# Reading an Antibody Interface on a GYD Domain Protein

Our target was a GYD domain-containing protein from an unclassified member of the candidate division Zixibacteria, and the sequence may cover just one domain. The site was a largely helical surface with an adjoining loop, and the binder was an antibody Fv.

The target sequence: MATFIMAMTINPNAKKMHADLSQQVNNSFEVFALNNIKLSSLYATLGRYDYLAIFETADQAVAFRTASMINSKGILETETWPVIPYDEFSKLIL

The starting design: VH: EVQLLESGGGLVQPGGSLRLSCAASGFNIKGLSMSWVRQAPGKGLEWVSSIRGVVGEIYYADSVKGRFTISRDNSKNTLYLQMNSLRAEDTAVYYCARLQAVVLPDFIDFLVWGQGTTVTVSS VL: QAVLTQPASLSASPGASASLTCTLRSGINVGDYDIYWYQQKPGSPPQYLLRYYTDSDKQQGSGVPSRFSGSKDASANAGILLISGLQSEDEADYYCMIQHSNGYVFGGGTKLTVL

Predicted structure:
Amino acid sequence: MATFIMAMTINPNAKKMHADLSQQVNNSFEVFALNNIKLSSLYATLGRYDYLAIFETADQAVAFRTASMINSKGILETETWPVIPYDEFSKLIL
Amino acid sequence: EVQLLESGGGLVQPGGSLRLSCAASGFNIKGLSMSWVRQAPGKGLEWVSSIRGVVGEIYYADSVKGRFTISRDNSKNTLYLQMNSLRAEDTAVYYCARLQAVVLPDFIDFLVWGQGTTVTVSS
Amino acid sequence: QAVLTQPASLSASPGASASLTCTLRSGINVGDYDIYWYQQKPGSPPQYLLRYYTDSDKQQGSGVPSRFSGSKDASANAGILLISGLQSEDEADYYCMIQHSNGYVFGGGTKLTVL
Repeated sequence: MATFIMAMTINPNAKKMHADLSQQVNNSFEVFALNNIKLSSLYATLGRYDYLAIFETADQAVAFRTASMINSKGILETETWPVIPYDEFSKLIL
Repeated sequence: EVQLLESGGGLVQPGGSLRLSCAASGFNIKGLSMSWVRQAPGKGLEWVSSIRGVVGEIYYADSVKGRFTISRDNSKNTLYLQMNSLRAEDTAVYYCARLQAVVLPDFIDFLVWGQGTTVTVSS
Repeated sequence: QAVLTQPASLSASPGASASLTCTLRSGINVGDYDIYWYQQKPGSPPQYLLRYYTDSDKQQGSGVPSRFSGSKDASANAGILLISGLQSEDEADYYCMIQHSNGYVFGGGTKLTVL
């Protein structure tokens, strides 16, 4: 199992063109369920990004497909990072 | 294969109650928007209720607020509609459906409807 | 005023085209909505046909022939379902739908007769 963080921002063109933006944003999150991903966490954030999703998958192709599908909808733009817990990382550098 | 299968319809008196079930197969309903839509005999489609996506917000049509309760059981992958204080105007075929897609041009979504279950409310 | 208005019926000949309209009420703009279309044959549940937002943001339902297409008429504030090369199996009820007011709204439906 690998852990990923997906940082998301609302596409400025989506703000101008959709009457029901909040529902379109929530609909974009359904891509995780369509790819059989159980979200560990979903946060709204202050700053550069609007949302952060944390999820696990055994197959990195699923993470790529999920990001591609969300980006292609044009509501959210994503940046996806593979991550490990710091205590696991620190064992690698001991 | 993606399917929705409704059950629990029947004949009931005004003021009575029924619980409708919608069993999903081929996909997990957790985290997806799921809806109930009804169609009275000889009439058009009417949205009844939805659970919205990952957030799980619940919405009802004004005509059923306070009488109907939508819910789901993730362990059974099943959506429910508890209908209380039934009225003659609730007589309809009730469909379980996914109404709005996250679908992109090159991807196929589970925009499926069940076969429906019939509810008849008469004295 | 109904949110979506569809004509109750429409007739067209085999091989011709039918243009089914879904008019939004005043105060909301068709340009801001995904317009969903559903087909329902007698005794059957509705089936998804297509969604139209723009020419670059649209989706055909699985197995739906390319002779079904969506568009919008901004001047009429309407979504349009075009069915070209009409066949007898296209005789059905057609519903449009939008997301509105935290729910979904269907048009009243159009009965298409292919004579």

Every structure and every change in binding here came from computer prediction, not measurement. I'll mark heavy-chain residues H: and light-chain residues L:, leaving target residues unprefixed. Numbering is sequential along each chain.

At the start, H:Ser33 and H:Arg98 made polar contacts with Glu30, while hydrophobic residues of CDR-H3, the third heavy-chain binding loop, lay against Leu34 and Met69. The light chain met the stretch from Met17 to Ala19, and both chains reached Gln23. Each step altered the best design so far, which I'll call the baseline.

## 1. L:Y53I

We began in CDR-L2 with L:Y53I, which was predicted to be harmful. The tyrosine had rested against Met17 and His18 and hydrogen-bonded to the Met17 backbone. With isoleucine, the antibody could not be placed reliably. A short, branched side chain may have been a poor stand-in for a flat ring.

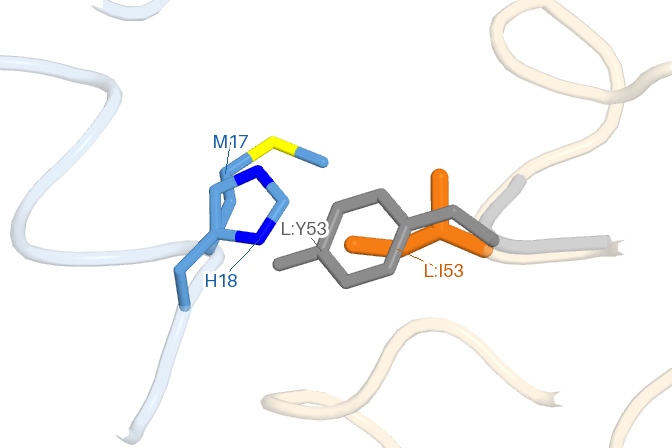
L:Y53I, with the old side chain in gray, the new one in orange, and target residues Met17 and His18 in blue. These views use one predicted model apiece and draw its polar contacts as dashes; the text follows the consensus of the predictions, so the two can differ.

## 2. H:R98N and H:L104Q

Two CDR-H3 substitutions, H:R98N and H:L104Q, together gave a predicted loss. H:Arg98 had formed a salt bridge with Glu30, and H:Leu104 had nestled against Met69, Ser72 and Lys73. No dependable binding arrangement emerged. Removing the charge or making the leucine's position polar could each have been responsible.

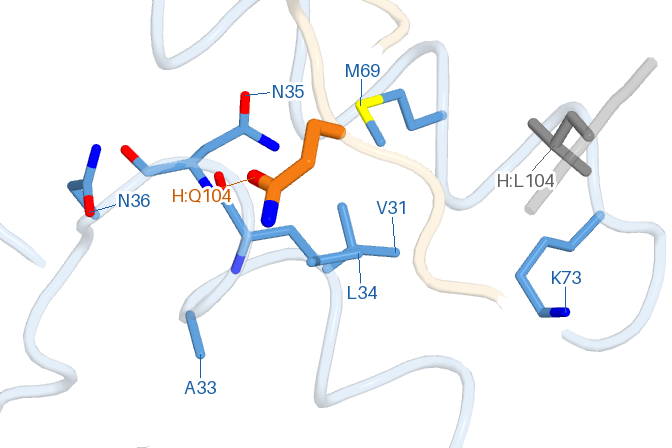
H:L104Q, overlaid on the baseline pose, near target residues including Leu34, Met69 and Lys73.

## 3. H:L32H and H:F107H

Next came H:L32H in CDR-H1 and H:F107H in CDR-H3, a pair expected to hurt. The leucine had touched Glu30, Ala33 and Leu34, and the phenylalanine had touched Met69. Polar histidines plausibly suited these mostly greasy partners less well, though the modelled complex was too uncertain to show it.

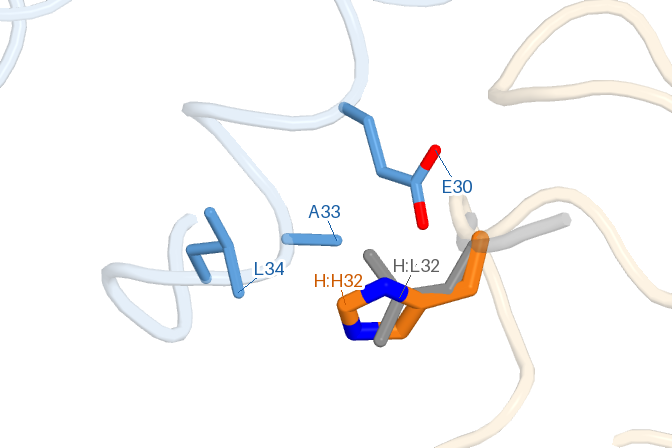
H:L32H beside target residues Glu30, Ala33 and Leu34.

## 4. H:G31A and L:Y53L

The variant with H:G31A and L:Y53L was predicted to bind worse. H:Gly31, in CDR-H1, had only grazed Glu30 and Ala33, whereas L:Tyr53 had lain against Met17 and His18. The new contacts could not be trusted. Losing the aromatic ring would fit step 1, but the alanine may also have contributed.

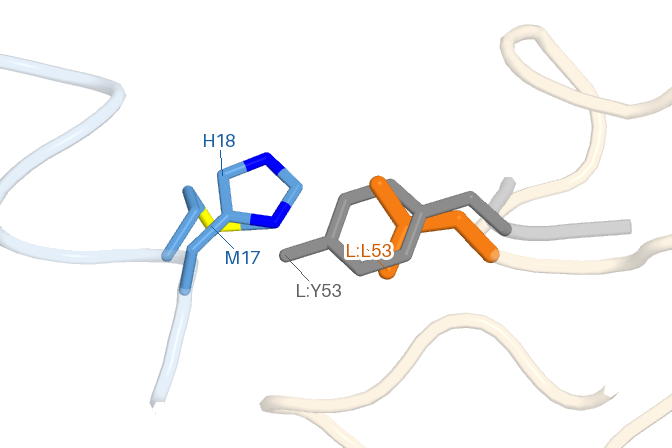
L:Y53L beside target residues Met17 and His18.

## 5. H:G31I and L:Y104R

Combining H:G31I with L:Y104R in CDR-L3 was computed to be unfavorable. Both original residues had sat at the fringe, the glycine by Glu30 and Ala33 and the tyrosine by Gln23. With such faint contacts before and no settled placement afterward, the structures did not explain the loss.

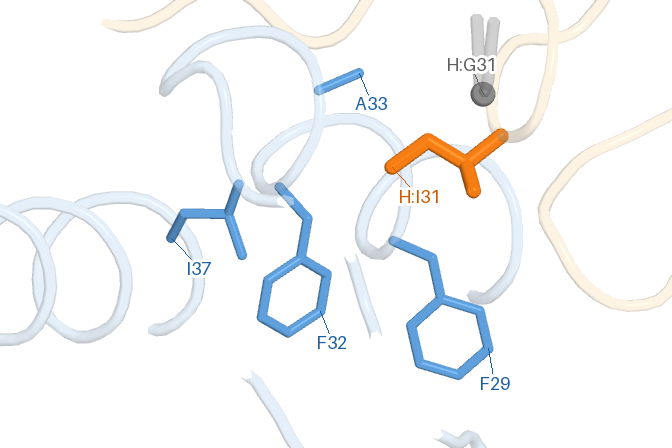
H:G31I with target residues Phe29, Phe32, Ala33 and Ile37.

## 6. H:G31T and H:R98N

A predicted loss also followed H:G31T with H:R98N. As in step 2, the arginine that had paired with Glu30 gave way to a shorter, neutral residue, and the complex became uncertain. That made the salt bridge a reasonable suspect, although replacing a flexible glycine could have mattered too. The starting design remained the baseline.

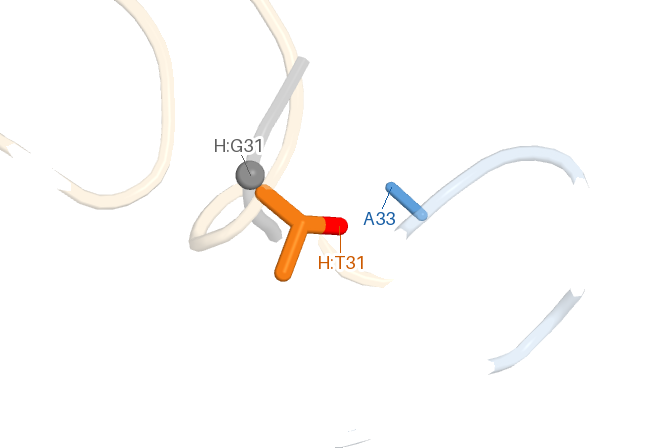
H:G31T next to target residue Ala33.

## 7. L:D32G

With L:D32G in CDR-L1, the design was predicted to bind far better. The aspartate had leaned on Ala19 and shared a backbone-to-backbone hydrogen bond with it. Glycine kept only that bond, which needs no side chain.

Elsewhere, L:Asp34 gained a salt bridge with Lys73, H:Val103 reached Met69 and H:Asp109 reached Leu34, while some heavy-chain contacts lapsed, including the bond from H:Ala101 to Asn27. My reading is that removing a negative charge near the target's Asp20 may have let the interface settle differently. This became the baseline.

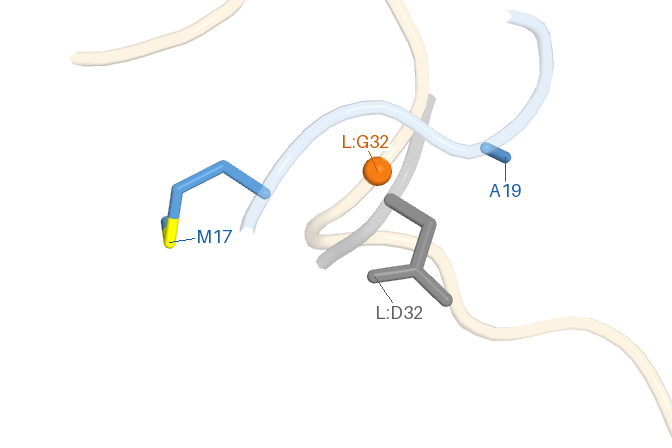
L:D32G with target residues Met17 and Ala19.

## 8. H:F107L and L:G32D

Pairing H:F107L with the reversal L:G32D was expected to hurt. H:Phe107 had contacted Ser68 and Met69; leucine contacted Leu34 and Met69. The restored aspartate leaned on Ala19 again, but L:Asp34 and L:Asp57 lost their salt bridges to Lys73. That echoed step 7 in reverse, without clearing the leucine of blame.

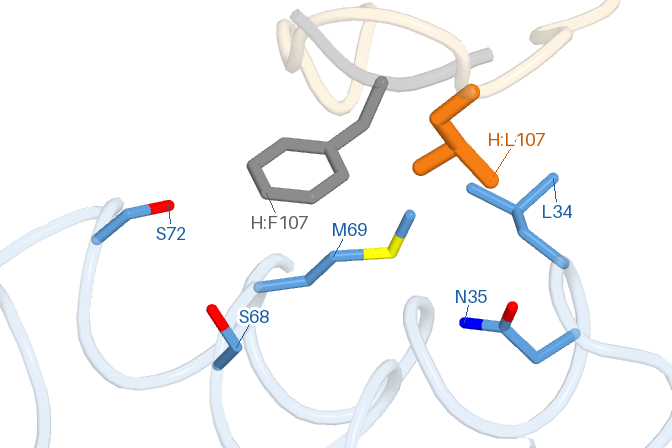
H:F107L among target residues Leu34, Asn35, Ser68, Met69 and Ser72.

## 9. L:Q99Y

In CDR-L3, L:Q99Y brought a large predicted loss. The glutamine had sat against Gln23 and hydrogen-bonded to Asn27, and the tyrosine variant found no convincing position on the target. In this particular baseline, a bulky ring may have been hard to accommodate among those polar residues.

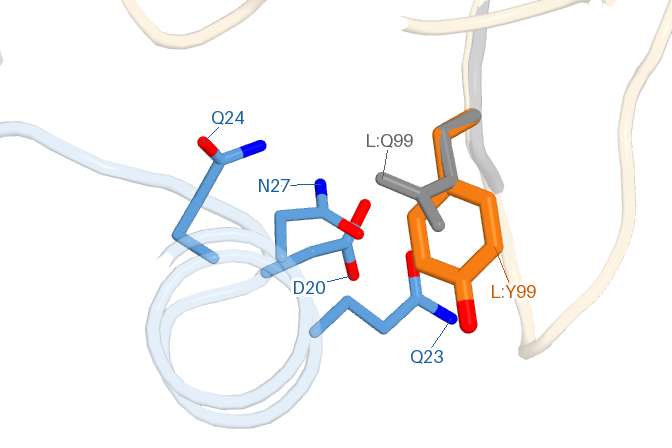
L:Q99Y, overlaid on the baseline pose, with target residues Asp20, Gln23, Gln24 and Asn27.

## 10. H:V102I and L:Y33R

Together, H:V102I in CDR-H3 and L:Y33R in CDR-L1 were predicted to be harmful. Isoleucine kept the valine's contacts with Glu30 and Leu34 but exchanged Asn27 for Val31. Arginine traded the tyrosine's packing against Ala19 for a salt bridge with Asp20. Meanwhile, the light chain's salt bridges to Lys73 disappeared, so an attractive new charge pair apparently did not cover the costs.

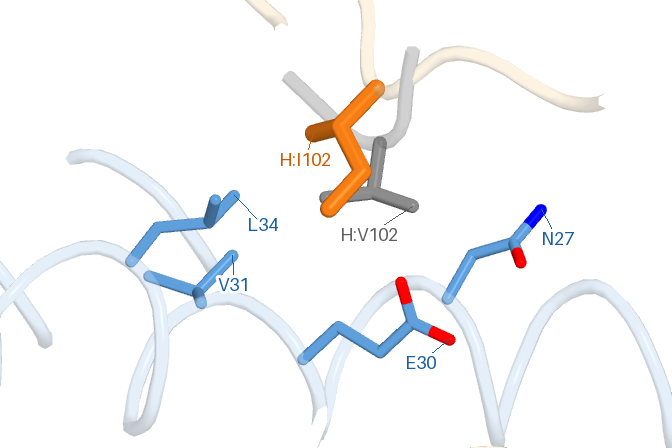
H:V102I with target residues Asn27, Glu30, Val31 and Leu34.

## 11. L:Y53F and L:Q99Y

Then L:Y53F was combined with L:Q99Y, and the result was computed to be favorable. L:Tyr53 had by now been touching only His18, whereas phenylalanine covered Met17 as well. L:Tyr99 gave up the glutamine's bond to Asn27 and lay against Asp20 and Gln23. In the heavy chain, H:Gln100 gained a hydrogen bond to Gln23, and H:Ala101 regained its bond to Asn27.

Notice that this variant differed from step 9 only by the hydroxyl at light-chain position 53. Removing it while keeping the ring perhaps allowed a fit that accommodated L:Tyr99. We never saw L:Y53F alone, and both substitutions entered the baseline.

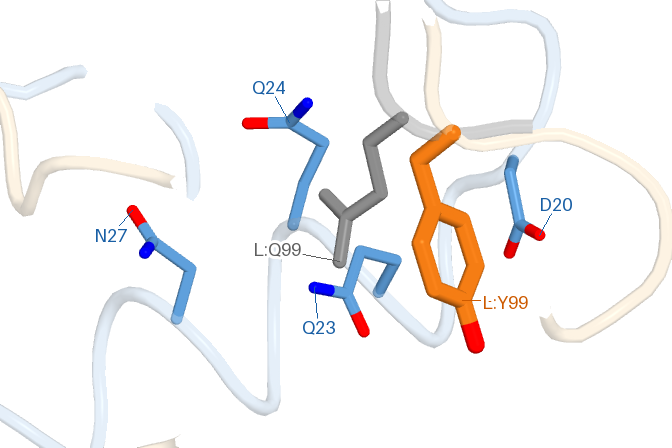
L:Q99Y among target residues Asp20, Gln23, Gln24 and Asn27.

## 12. L:G32Q

L:G32Q was predicted to be harmless, leaving binding about the same. Glutamine preserved the backbone bond with Ala19, added a hydrogen bond to the Lys16 backbone, and spread across Met17, His18 and Ala19. Since a larger residue fitted here, aspartate's earlier drawback was more likely charge than size. The extra contacts brought no clear advantage, and the baseline kept glycine.

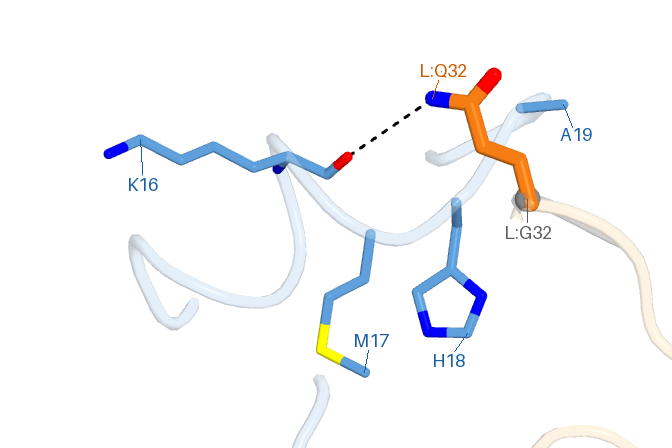
L:G32Q alongside target residues Lys16, Met17, His18 and Ala19.

## 13. H:V103G and H:D106E

Back in CDR-H3, H:V103G with H:D106E was expected to help. Glycine, like the valine before it, only brushed Lys73. H:Asp106 had lacked a steady partner, but the longer glutamate reached Met69. H:Ser33 also gained a hydrogen bond to Asn26, and H:Arg52 one to the Ser22 backbone. Added reach, added loop flexibility or both could explain the result. The pair was carried forward.

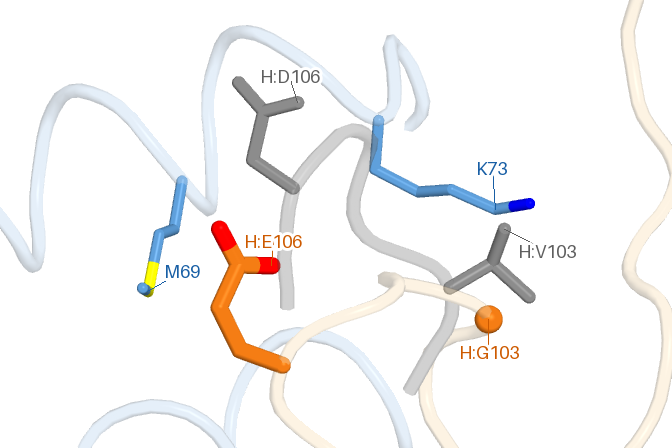
H:V103G and H:D106E with target residues Met69 and Lys73.

## 14. H:V54D and H:Q100N

The design carrying H:V54D in CDR-H2 and H:Q100N in CDR-H3 was predicted to bind far worse. The valine had rested on Phe29, and the glutamine had touched and hydrogen-bonded to Gln23. No reliable complex remained to inspect. Aspartate may have put a charge against a hydrophobic ring, and asparagine may have fallen short of its partner.

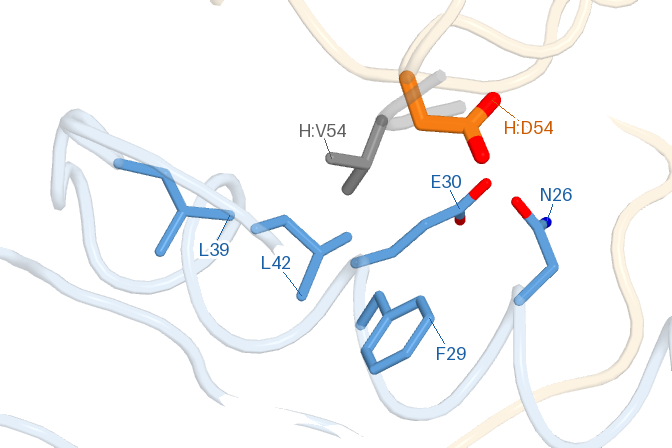
H:V54D, overlaid on the baseline pose, with target residues Asn26, Phe29, Glu30, Leu39 and Leu42.

## 15. H:G31N and H:F107L

H:G31N together with H:F107L was computed to be unfavorable. Asparagine stayed as marginal to Glu30 and Ala33 as glycine had been. Leucine retained the phenylalanine's contacts with Leu34 and Met69 but missed Val31. Thinner coverage of that hydrophobic patch was a plausible cause, though neither substitution was tested alone.

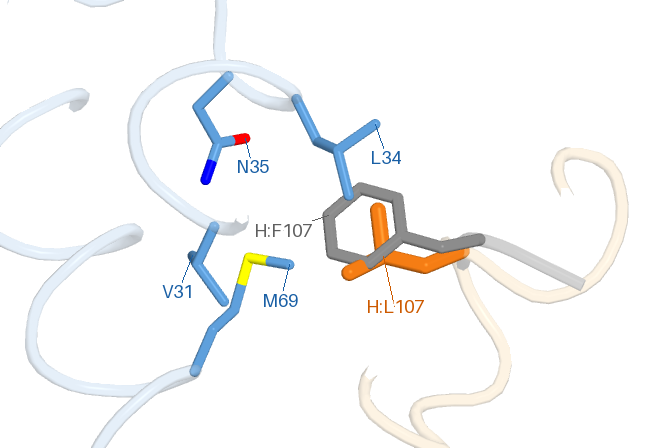
H:F107L with target residues Val31, Leu34, Asn35 and Met69.

## 16. H:L32Y

On its own, H:L32Y was predicted to be very harmful. The leucine had fitted against Glu30, Ala33 and Leu34, and with tyrosine the antibody's placement became doubtful. Taken with the histidine in step 3, this suggested that the helix surface suited an aliphatic side chain better than a ring bearing polar atoms.

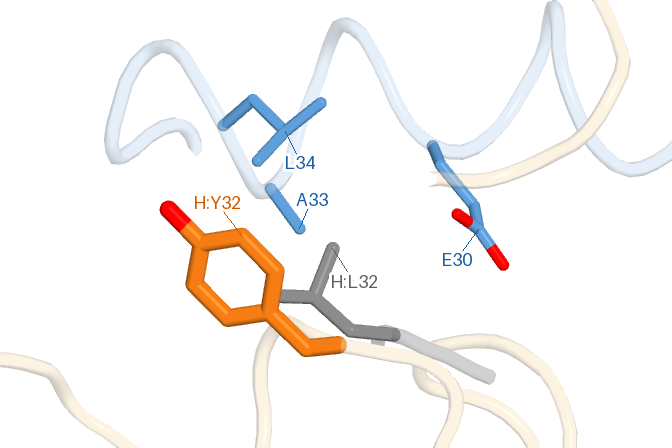
H:L32Y, overlaid on the baseline pose, beside target residues Glu30, Ala33 and Leu34.

## What the target asked of a binder

The best design came from step 13 and was predicted to bind far better than the start, with a confidently modelled interface. It carried L:D32G, L:Y53F, L:Q99Y, H:V103G and H:D106E.

Its sequence: VH: EVQLLESGGGLVQPGGSLRLSCAASGFNIKGLSMSWVRQAPGKGLEWVSSIRGVVGEIYYADSVKGRFTISRDNSKNTLYLQMNSLRAEDTAVYYCARLQAVGLPEFIDFLVWGQGTTVTVSS VL: QAVLTQPASLSASPGASASLTCTLRSGINVGGYDIYWYQQKPGSPPQYLLRYFTDSDKQQGSGVPSRFSGSKDASANAGILLISGLQSEDEADYYCMIYHSNGYVFGGGTKLTVL

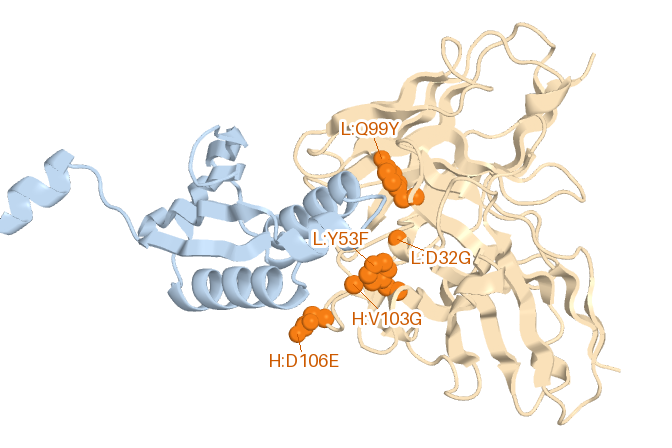
The whole final complex, with the target in pale blue, the binder in pale orange, and side chains that differ from the start as orange spheres.

So what should you take away? On the helices, the predictions favored hydrophobic coverage: aliphatic H:Leu32 by Ala33 and Leu34, H:Val54 on Phe29, H:Leu104 on Met69, and aromatic H:Phe107 across Val31, Leu34 and Met69. Polar partners completed that surface, with H:Arg98 and H:Ser33 at Glu30, H:Arg52 and H:Gln100 at Gln23, and L:Asp57 opposite Lys73. Much of this rested on paired substitutions or on modelled contacts alone.

Along the target's loop, they favored a neutral residue at light-chain position 32, its backbone bonded to Ala19, and an aromatic ring at light-chain position 53. L:Tyr99 was favored only alongside L:Phe53, and H:Gly103 and H:Glu106 were favored as a pair.

The predictions argued against aspartate at light-chain position 32 and tyrosine at heavy-chain position 32. More tentatively, they discouraged shortening the side chains that reached Glu30 and Gln23, or replacing the hydrophobic anchors with polar or charged residues.